The target was a DUF1934 domain-containing protein from Erysipelothrix sp. HDW6A, possibly a single domain of the full protein. Its site consisted mostly of β-strands, with a few loop residues, and the binder was a nanobody (VHH).

Target sequence: MFNLIITITQKNSDDTTTLTDSHGSILNVDPSYLRILYTEPEGASVVLDVYEDEVSMKRHDTWLTQSVFHKSERTELIVSNEHGIVKFDVDVVSMRREENLLYIKYHLSQNNQHVDELEFECIWEPEE

Starting nanobody: QVQLVESGGGLVQPGGSLRLSCVASGFTLSVFDVNWFRQAPGKEREFVAGVRGLDGSTYYADSVKGRFTVSRDDAKNTVYLQMNSLKPEDTGVYYCKRSLKFLNIELWGQGTQVTVSS

Folding the sequences together gives this model.
């Protein structure tokens, strides 16, 4: 029932690239807001809410992952399940969006200790 | 910069023991799931044992249960694999892998050789 192919590319600090093709859809509620919904091949569901200065992500599989990516302010990434919660700090290095693309490069840290640096790229295109 | 380095491999007699270390630099290891894999020549890389980042629980492949133990020392940013009662079938290059499965990202170490022979 999905009308789009959502291609996710993630790169971490050792240049390992993960590429995932997902089925998804896009909802525009007004010109300044974009909601991207997709299900990863292994079953995780993802919601991205894209605003002018920030992106909100919710990823649900065995764990619930919630993050805000703000282009100028430090935010949190929160991972939770029935056993507990872990929090990380998020600092966006660069963020841009284009007609068919969302890109976020960010640092992830915990207690002022570096965890990783990540590049997230989301491209969407019509299914044929 | 961001690295996982395995050490502690070597040549050992059947029935012997080795302890492998997976030391992280440039990042905090305890938030990651850490898994040990091994690869014998001409074979595919296979899972051996691991520890979950969130709750510290450990899990093992059937072929190593009762012989191998995973532990974690957060103060040293290190995960260990204690290997006892080693068999020639345990021979291979042992790798540690960290993963943030909640973000679908992984980092592999470069490996350490374990050889079990008489």
């Amino acid at each position: 029932m999905f009308n789009l192919i959502i291609t996710i590319t993630q790169k971490n600090s050792d240049d390992t690239t993960t590429l995932t093709d997902s089925h998804g859809s896009i909802l525009n509620v007004d010109p300044s807001y974009l909601r991207i919904l997709y299900t990863e091949p292994e079953g995780a569901s993802v919601v991205l809410d894209v605003y002018e200065d920030e992106v909100s992500m919710k990823r649900h599989d065995t764990w619930l992952t919630q993050s805000v990516f703000h282009k100028s302010e430090r935010t949190e990434l929160i991972v939770s399940n029935e056993h507990g919660i872990v929090k990380f700090d998020v600092d966006v290095v660069s963020m841009r969006r284009e007609e068919n693309l969302l890109y976020i490069k960010y640092h992830l840290s915990q207690n002022n200790q570096h965890v990783d640096e990540l590049e997230f790229e989301c491209i969407w295109e019509p299914e044929e | 910069q961001v690295q996982l380095v395995e050490s502690g491999g070597g040549l050992v007699q059947p029935g012997g023991s080795l302890r492998l270390s997976c030391v992280a630099s440039g990042f905090t290891l305890s938030v990651f799931d850490v898994n040990w894999f091994r690869q014998a020549p001409g074979k595919e890389r296979e899972f051996v044992a691991g520890v979950r980042g969130l709750d510290g629980s450990t899990y093992y492949a059937d072929s190593v249960k009762g012989r191998f133990t995973v532990s974690r020392d957060d103060a040293k940013n290190t995960v260990y694999l204690q290997m006892n009662s080693l068999k020639p079938e345990d021979t291979g290059v042992y790798y540690c892998k960290r993963s943030l499965k909640f973000l679908n990202i992984e980092l592999w170490g470069q490996g350490t050789q374990v050889t079990v022979s008489s």

The site included hydrophobic target residues such as W63, V79, F88 and V115, and polar ones such as Q10, D14, R59 and D116. Numbering runs sequentially along each chain and follows no antibody scheme. All structures here were modeled, and every effect on binding is a prediction drawn from them. Each candidate made one substitution in the baseline, the best design up to that point. The first baseline was the starting nanobody, which could not be placed reliably on the target.

N104G, in CDR3, left predicted affinity about level. Glycine removed a polar side chain and allowed more backbone freedom, but neither version had a trustworthy pose. N104 stayed.

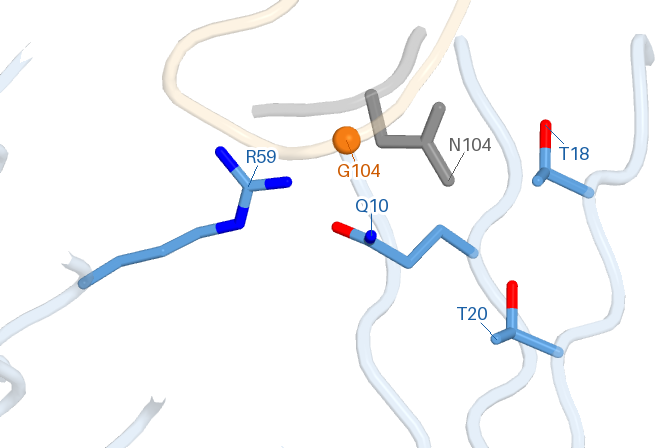
N104G near target Q10, T18 and R59, with the old side chain in gray, the new one in orange and target residues in blue. Each close-up shows one of several predicted models, with close polar atoms joined by dashes; the text follows the consensus of the predictions, so the two can differ.

L100V, also in CDR3, came out behind in the prediction and was dropped. Valine is shorter and branches closer to the backbone, so it may have offered less hydrophobic reach, though no dependable contacts supported that reading.

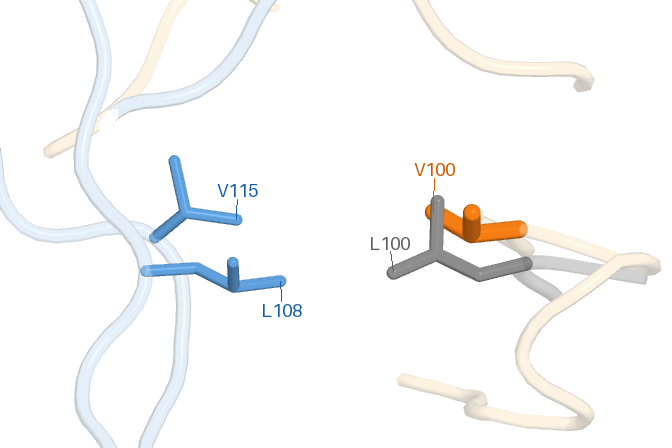
L100V with target L108 and V115.

V31I made little computed difference. The slightly larger side chain in CDR1 left the placement unresolved, and valine was retained.

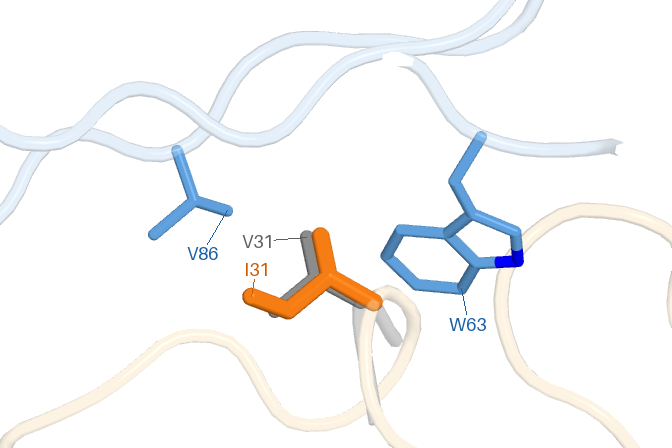
V31I with target W63 and V86, the old binder overlaid on the new pose.

With E106H, expected binding was about the same. Removing this negative charge from CDR3 did not settle the nanobody on the target, so the baseline stood.

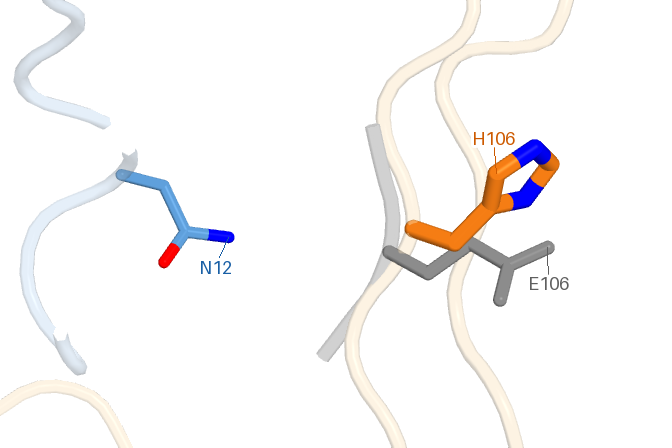
E106H beside target N12.

F27T was computed to be roughly neutral and was not kept. It traded a CDR1 aromatic ring for a small polar group, but with both poses uncertain, this said little about the ring's value in a formed interface.

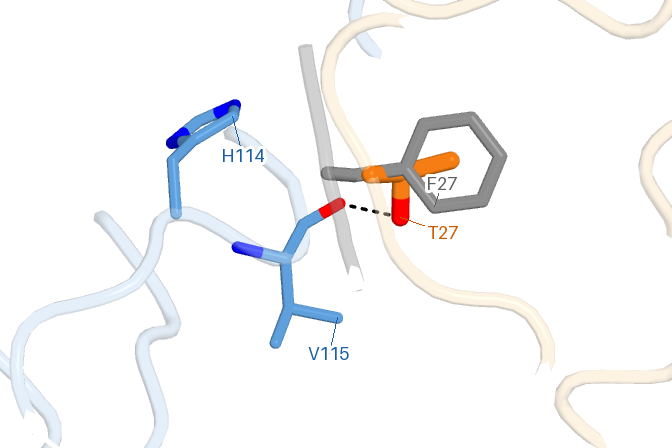
F27T with target H114 and V115.

L103E lowered predicted affinity, and leucine remained. A charge at this hydrophobic CDR3 position could be costly to bury, although there was no reliable pose to confirm it.

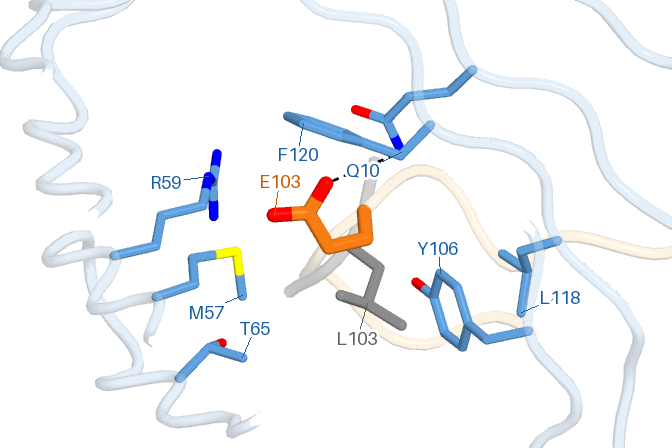
L103E among target Q10, M57, R59, Y106 and L118.

G26Q produced no clear change in the prediction. The added polar side chain in CDR1 left the binding mode as uncertain as before, and it was set aside.

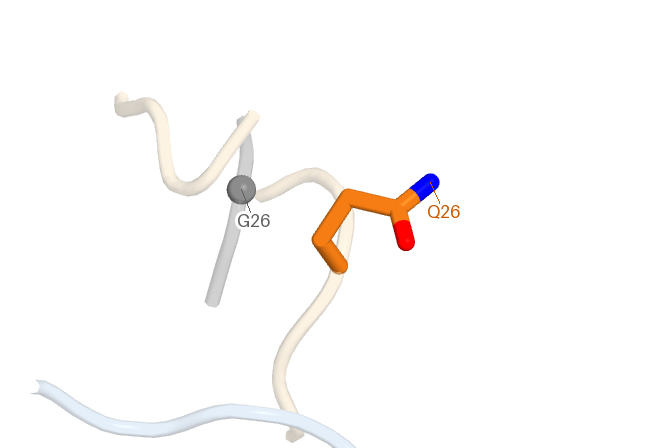
G26Q, with no target residue near enough to show.

F102P was expected to be a stronger binder and became the baseline. The nanobody now had a credible pose, with the CDR3 proline resting against target W63 and V79. Proline is compact and restricts the backbone, so it plausibly held the loop in a shape that suited this hydrophobic patch.

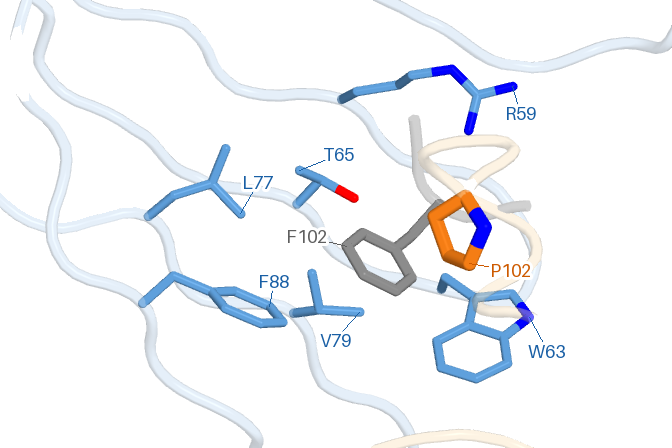
F102P with target W63, V79 and neighboring residues.

On this baseline, E106R left predicted affinity essentially unchanged. Glutamate had only grazed target D14, whereas arginine formed a salt bridge with it and lay against target T16, making a hydrogen bond there. Binder N104 meanwhile lost its hydrogen bond to target T18, which may have offset the gain. E106 stayed.

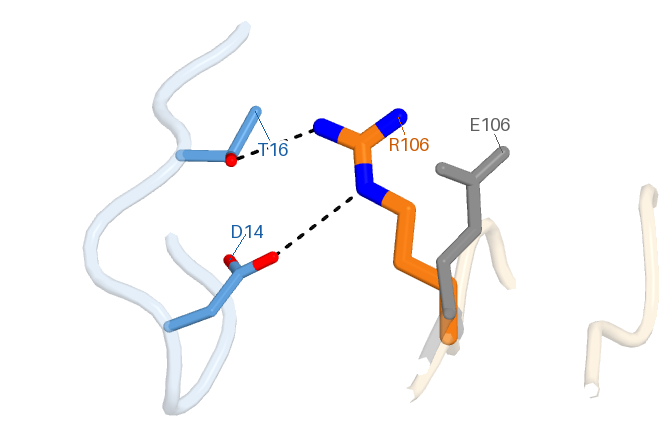
E106R with target D14 and T16.

I105L came out about even and was not carried forward. In CDR3, isoleucine had contacted target D116, and leucine reached L108 and L118 as well. Binder L54 gained contact with target H83 and binder L103 with target F88, while binder P102 lost target V79. The wider contact brought no net computed benefit.

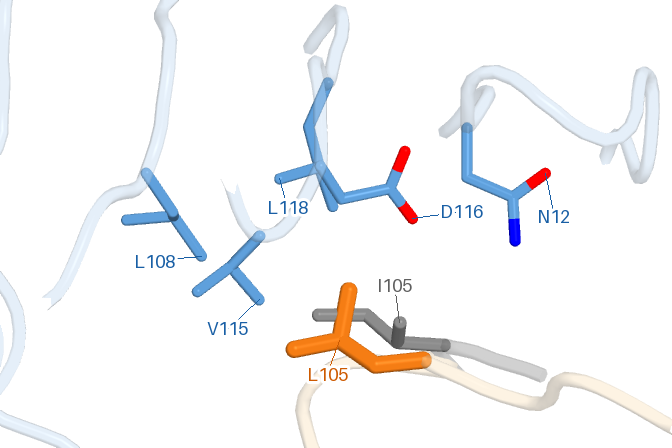
I105L with target L108, D116 and L118.

L103F was computed to be strongly unfavorable and was discarded. Leucine had sat against target L77 with its backbone hydrogen-bonded to target Q10; with phenylalanine, the pose was no longer reliable. Together with L103E, this suggested a space suited to a medium aliphatic side chain, with little tolerance for a rigid ring or a charge.

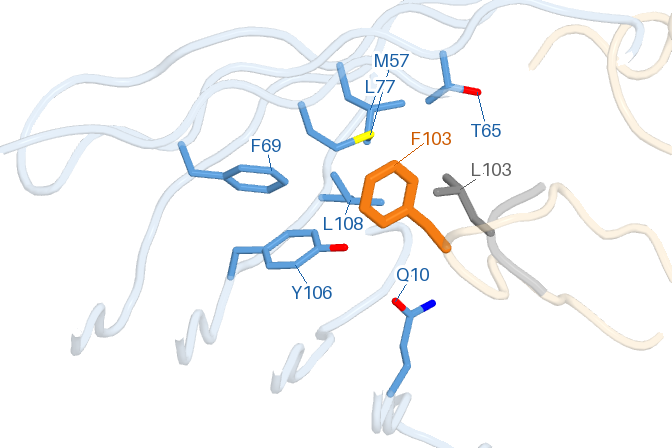
L103F among target Q10, T65, L77 and Y106.

Predicted affinity rose with T28L, in CDR1, which entered the baseline. Threonine had made only glancing contact with target Q110 and Q113. Leucine packed against both and formed a backbone-to-backbone hydrogen bond with target H114. Binder F27 also met H114, and binder V31 shifted from target V86 to V115. The longer nonpolar side chain probably helped seat CDR1 along this strand.

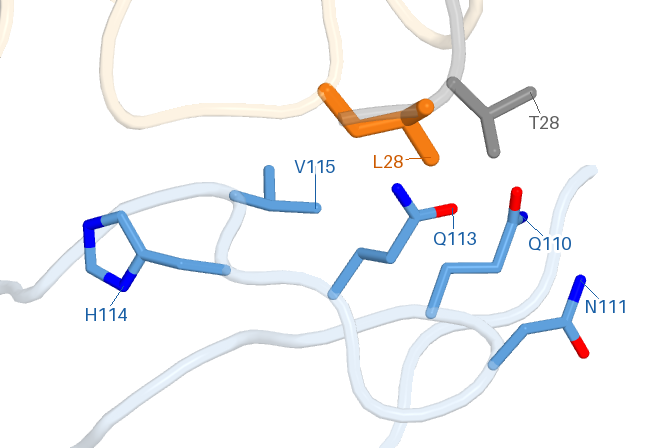
T28L with target Q110, Q113 and H114.

E106R, tried again with L28 in place, was again about neutral in the prediction. Glutamate had lightly brushed target N12 and D14, and this time arginine hydrogen-bonded to target T17. Its change of partner suggested a mobile side chain without a fixed role, and glutamate was kept.

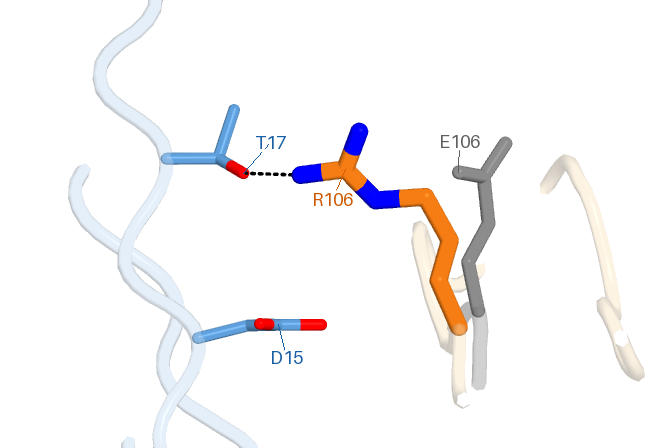
E106R with target D15 and T17.

L107G, in CDR3, came out ahead in the prediction and was adopted. Leucine had pressed against target D14, while glycine only skimmed D14 and T16. Binder R98 now formed a salt bridge with D14, binder V2 reached target S13, and the backbone of binder P102 hydrogen-bonded to target T65. Binder L28 lost contact with target Q110, and binder L54 with target V86. Removing a greasy side chain from beside the aspartate likely let a better-matched, charged partner approach.

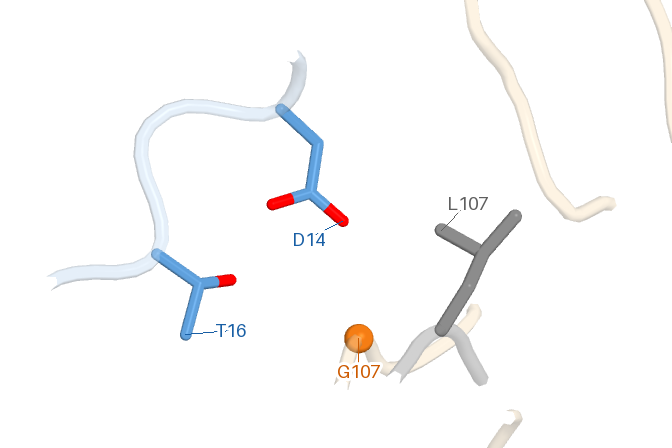
L107G with target D14 and T16.

Predicted affinity fell sharply with F32S, so phenylalanine stayed. The CDR1 ring had rested on target V115, and with serine the nanobody could no longer be placed with confidence. A small hydroxyl side chain presumably could not replace that hydrophobic contact, and the ring may also have supported the loop's shape.

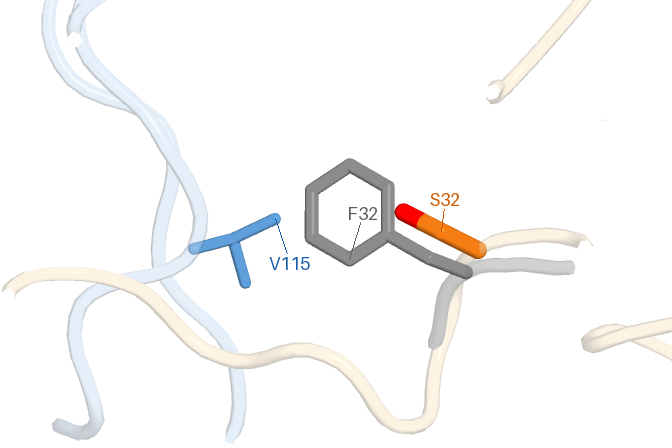
F32S beside target V115.

G26A had no appreciable computed effect and was not retained. Glycine and alanine each lay at the very edge of contact with target H114, consistent with a peripheral position.

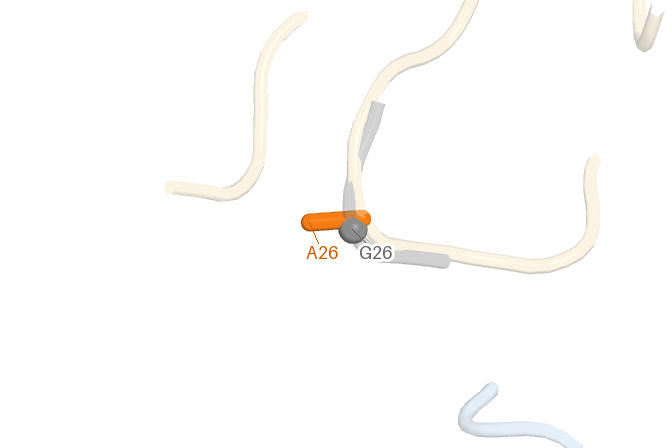
G26A, with no target residue within drawing range.

N104F was computed to be favorable and became the baseline. Asparagine had contributed a backbone hydrogen bond to target Q10, whereas phenylalanine spread across target Q10, T18 and R59. In CDR2, binder R52 gained contact with target H83, and binder L54 with H83 and G84. Binder V2 lost target S13, and binder P102 lost backbone hydrogen bonds to target R59 and T65. Polar residues still offer carbon surface, and covering it with a ring apparently helped outweigh those losses.

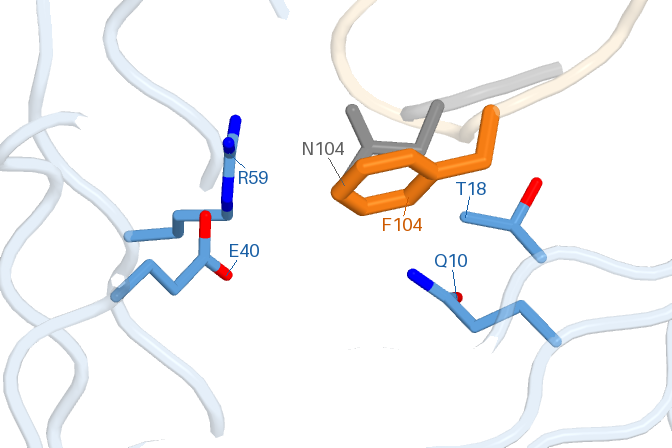
N104F with target Q10, T18, E40 and R59.

P102W was expected to be a much weaker binder, and proline was kept. Tryptophan still contacted target W63 and V79, and binder L103 gained a backbone hydrogen bond to target Q10, but the new CDR2 contacts of R52 and L54 with target H83 and G84 disappeared. Since proline had also outperformed phenylalanine, a bulky ring here may have changed how the nanobody sat, or the loop may have needed proline's rigidity.

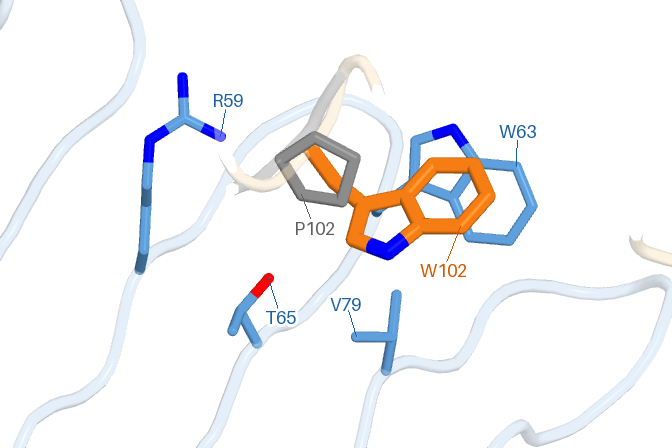
P102W with target R59, W63, T65 and V79.

The best design overall carried T28L, F102P, N104F and L107G. It had a confidently modeled interface and came out far ahead of the starting nanobody in the prediction.

Final nanobody: QVQLVESGGGLVQPGGSLRLSCVASGFLLSVFDVNWFRQAPGKEREFVAGVRGLDGSTYYADSVKGRFTVSRDDAKNTVYLQMNSLKPEDTGVYYCKRSLKPLFIEGWGQGTQVTVSS

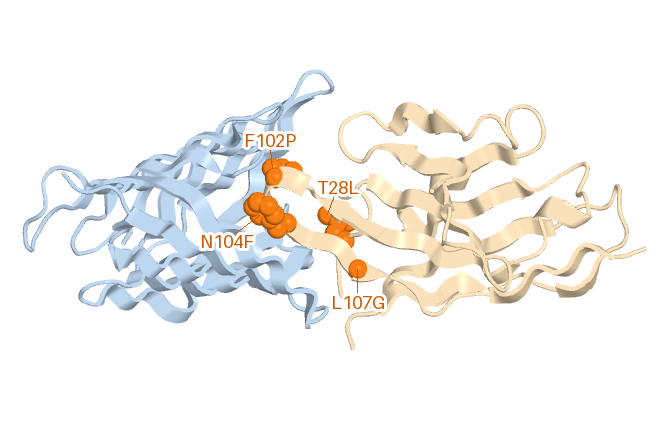
The final complex, with the target in pale blue, the binder in pale orange and side chains that differ from the start as orange spheres.

Against this target, the predictions favored well-fitted hydrophobic side chains in CDR3: a compact proline at 102 against target W63 and V79, leucine at 103 against L77, and an aromatic ring at 104 over Q10, T18 and R59. Binder L100 added contact with target W63 and F88, and binder I105 with target N12, D116 and L118. In CDR1, they favored leucine at 28 along target Q110 and Q113, and phenylalanine at 32 on target V115, which binder F27 and V31 also contacted.

On the polar side, glycine at 107 was preferred to leucine, with binder R98 forming salt bridges to target D14 and D116. In CDR2, R52 and D55 hydrogen-bonded to target H83, and L54 covered target W63 and H83 through V86, though none of these arginine or CDR2 positions was varied.

The predictions disfavored large aromatics at binder positions 102 and 103, a negative charge at 103, and smaller side chains at 32 and 100. The substitutions tried at 26, 105 and 106 made little difference, even where they added contacts.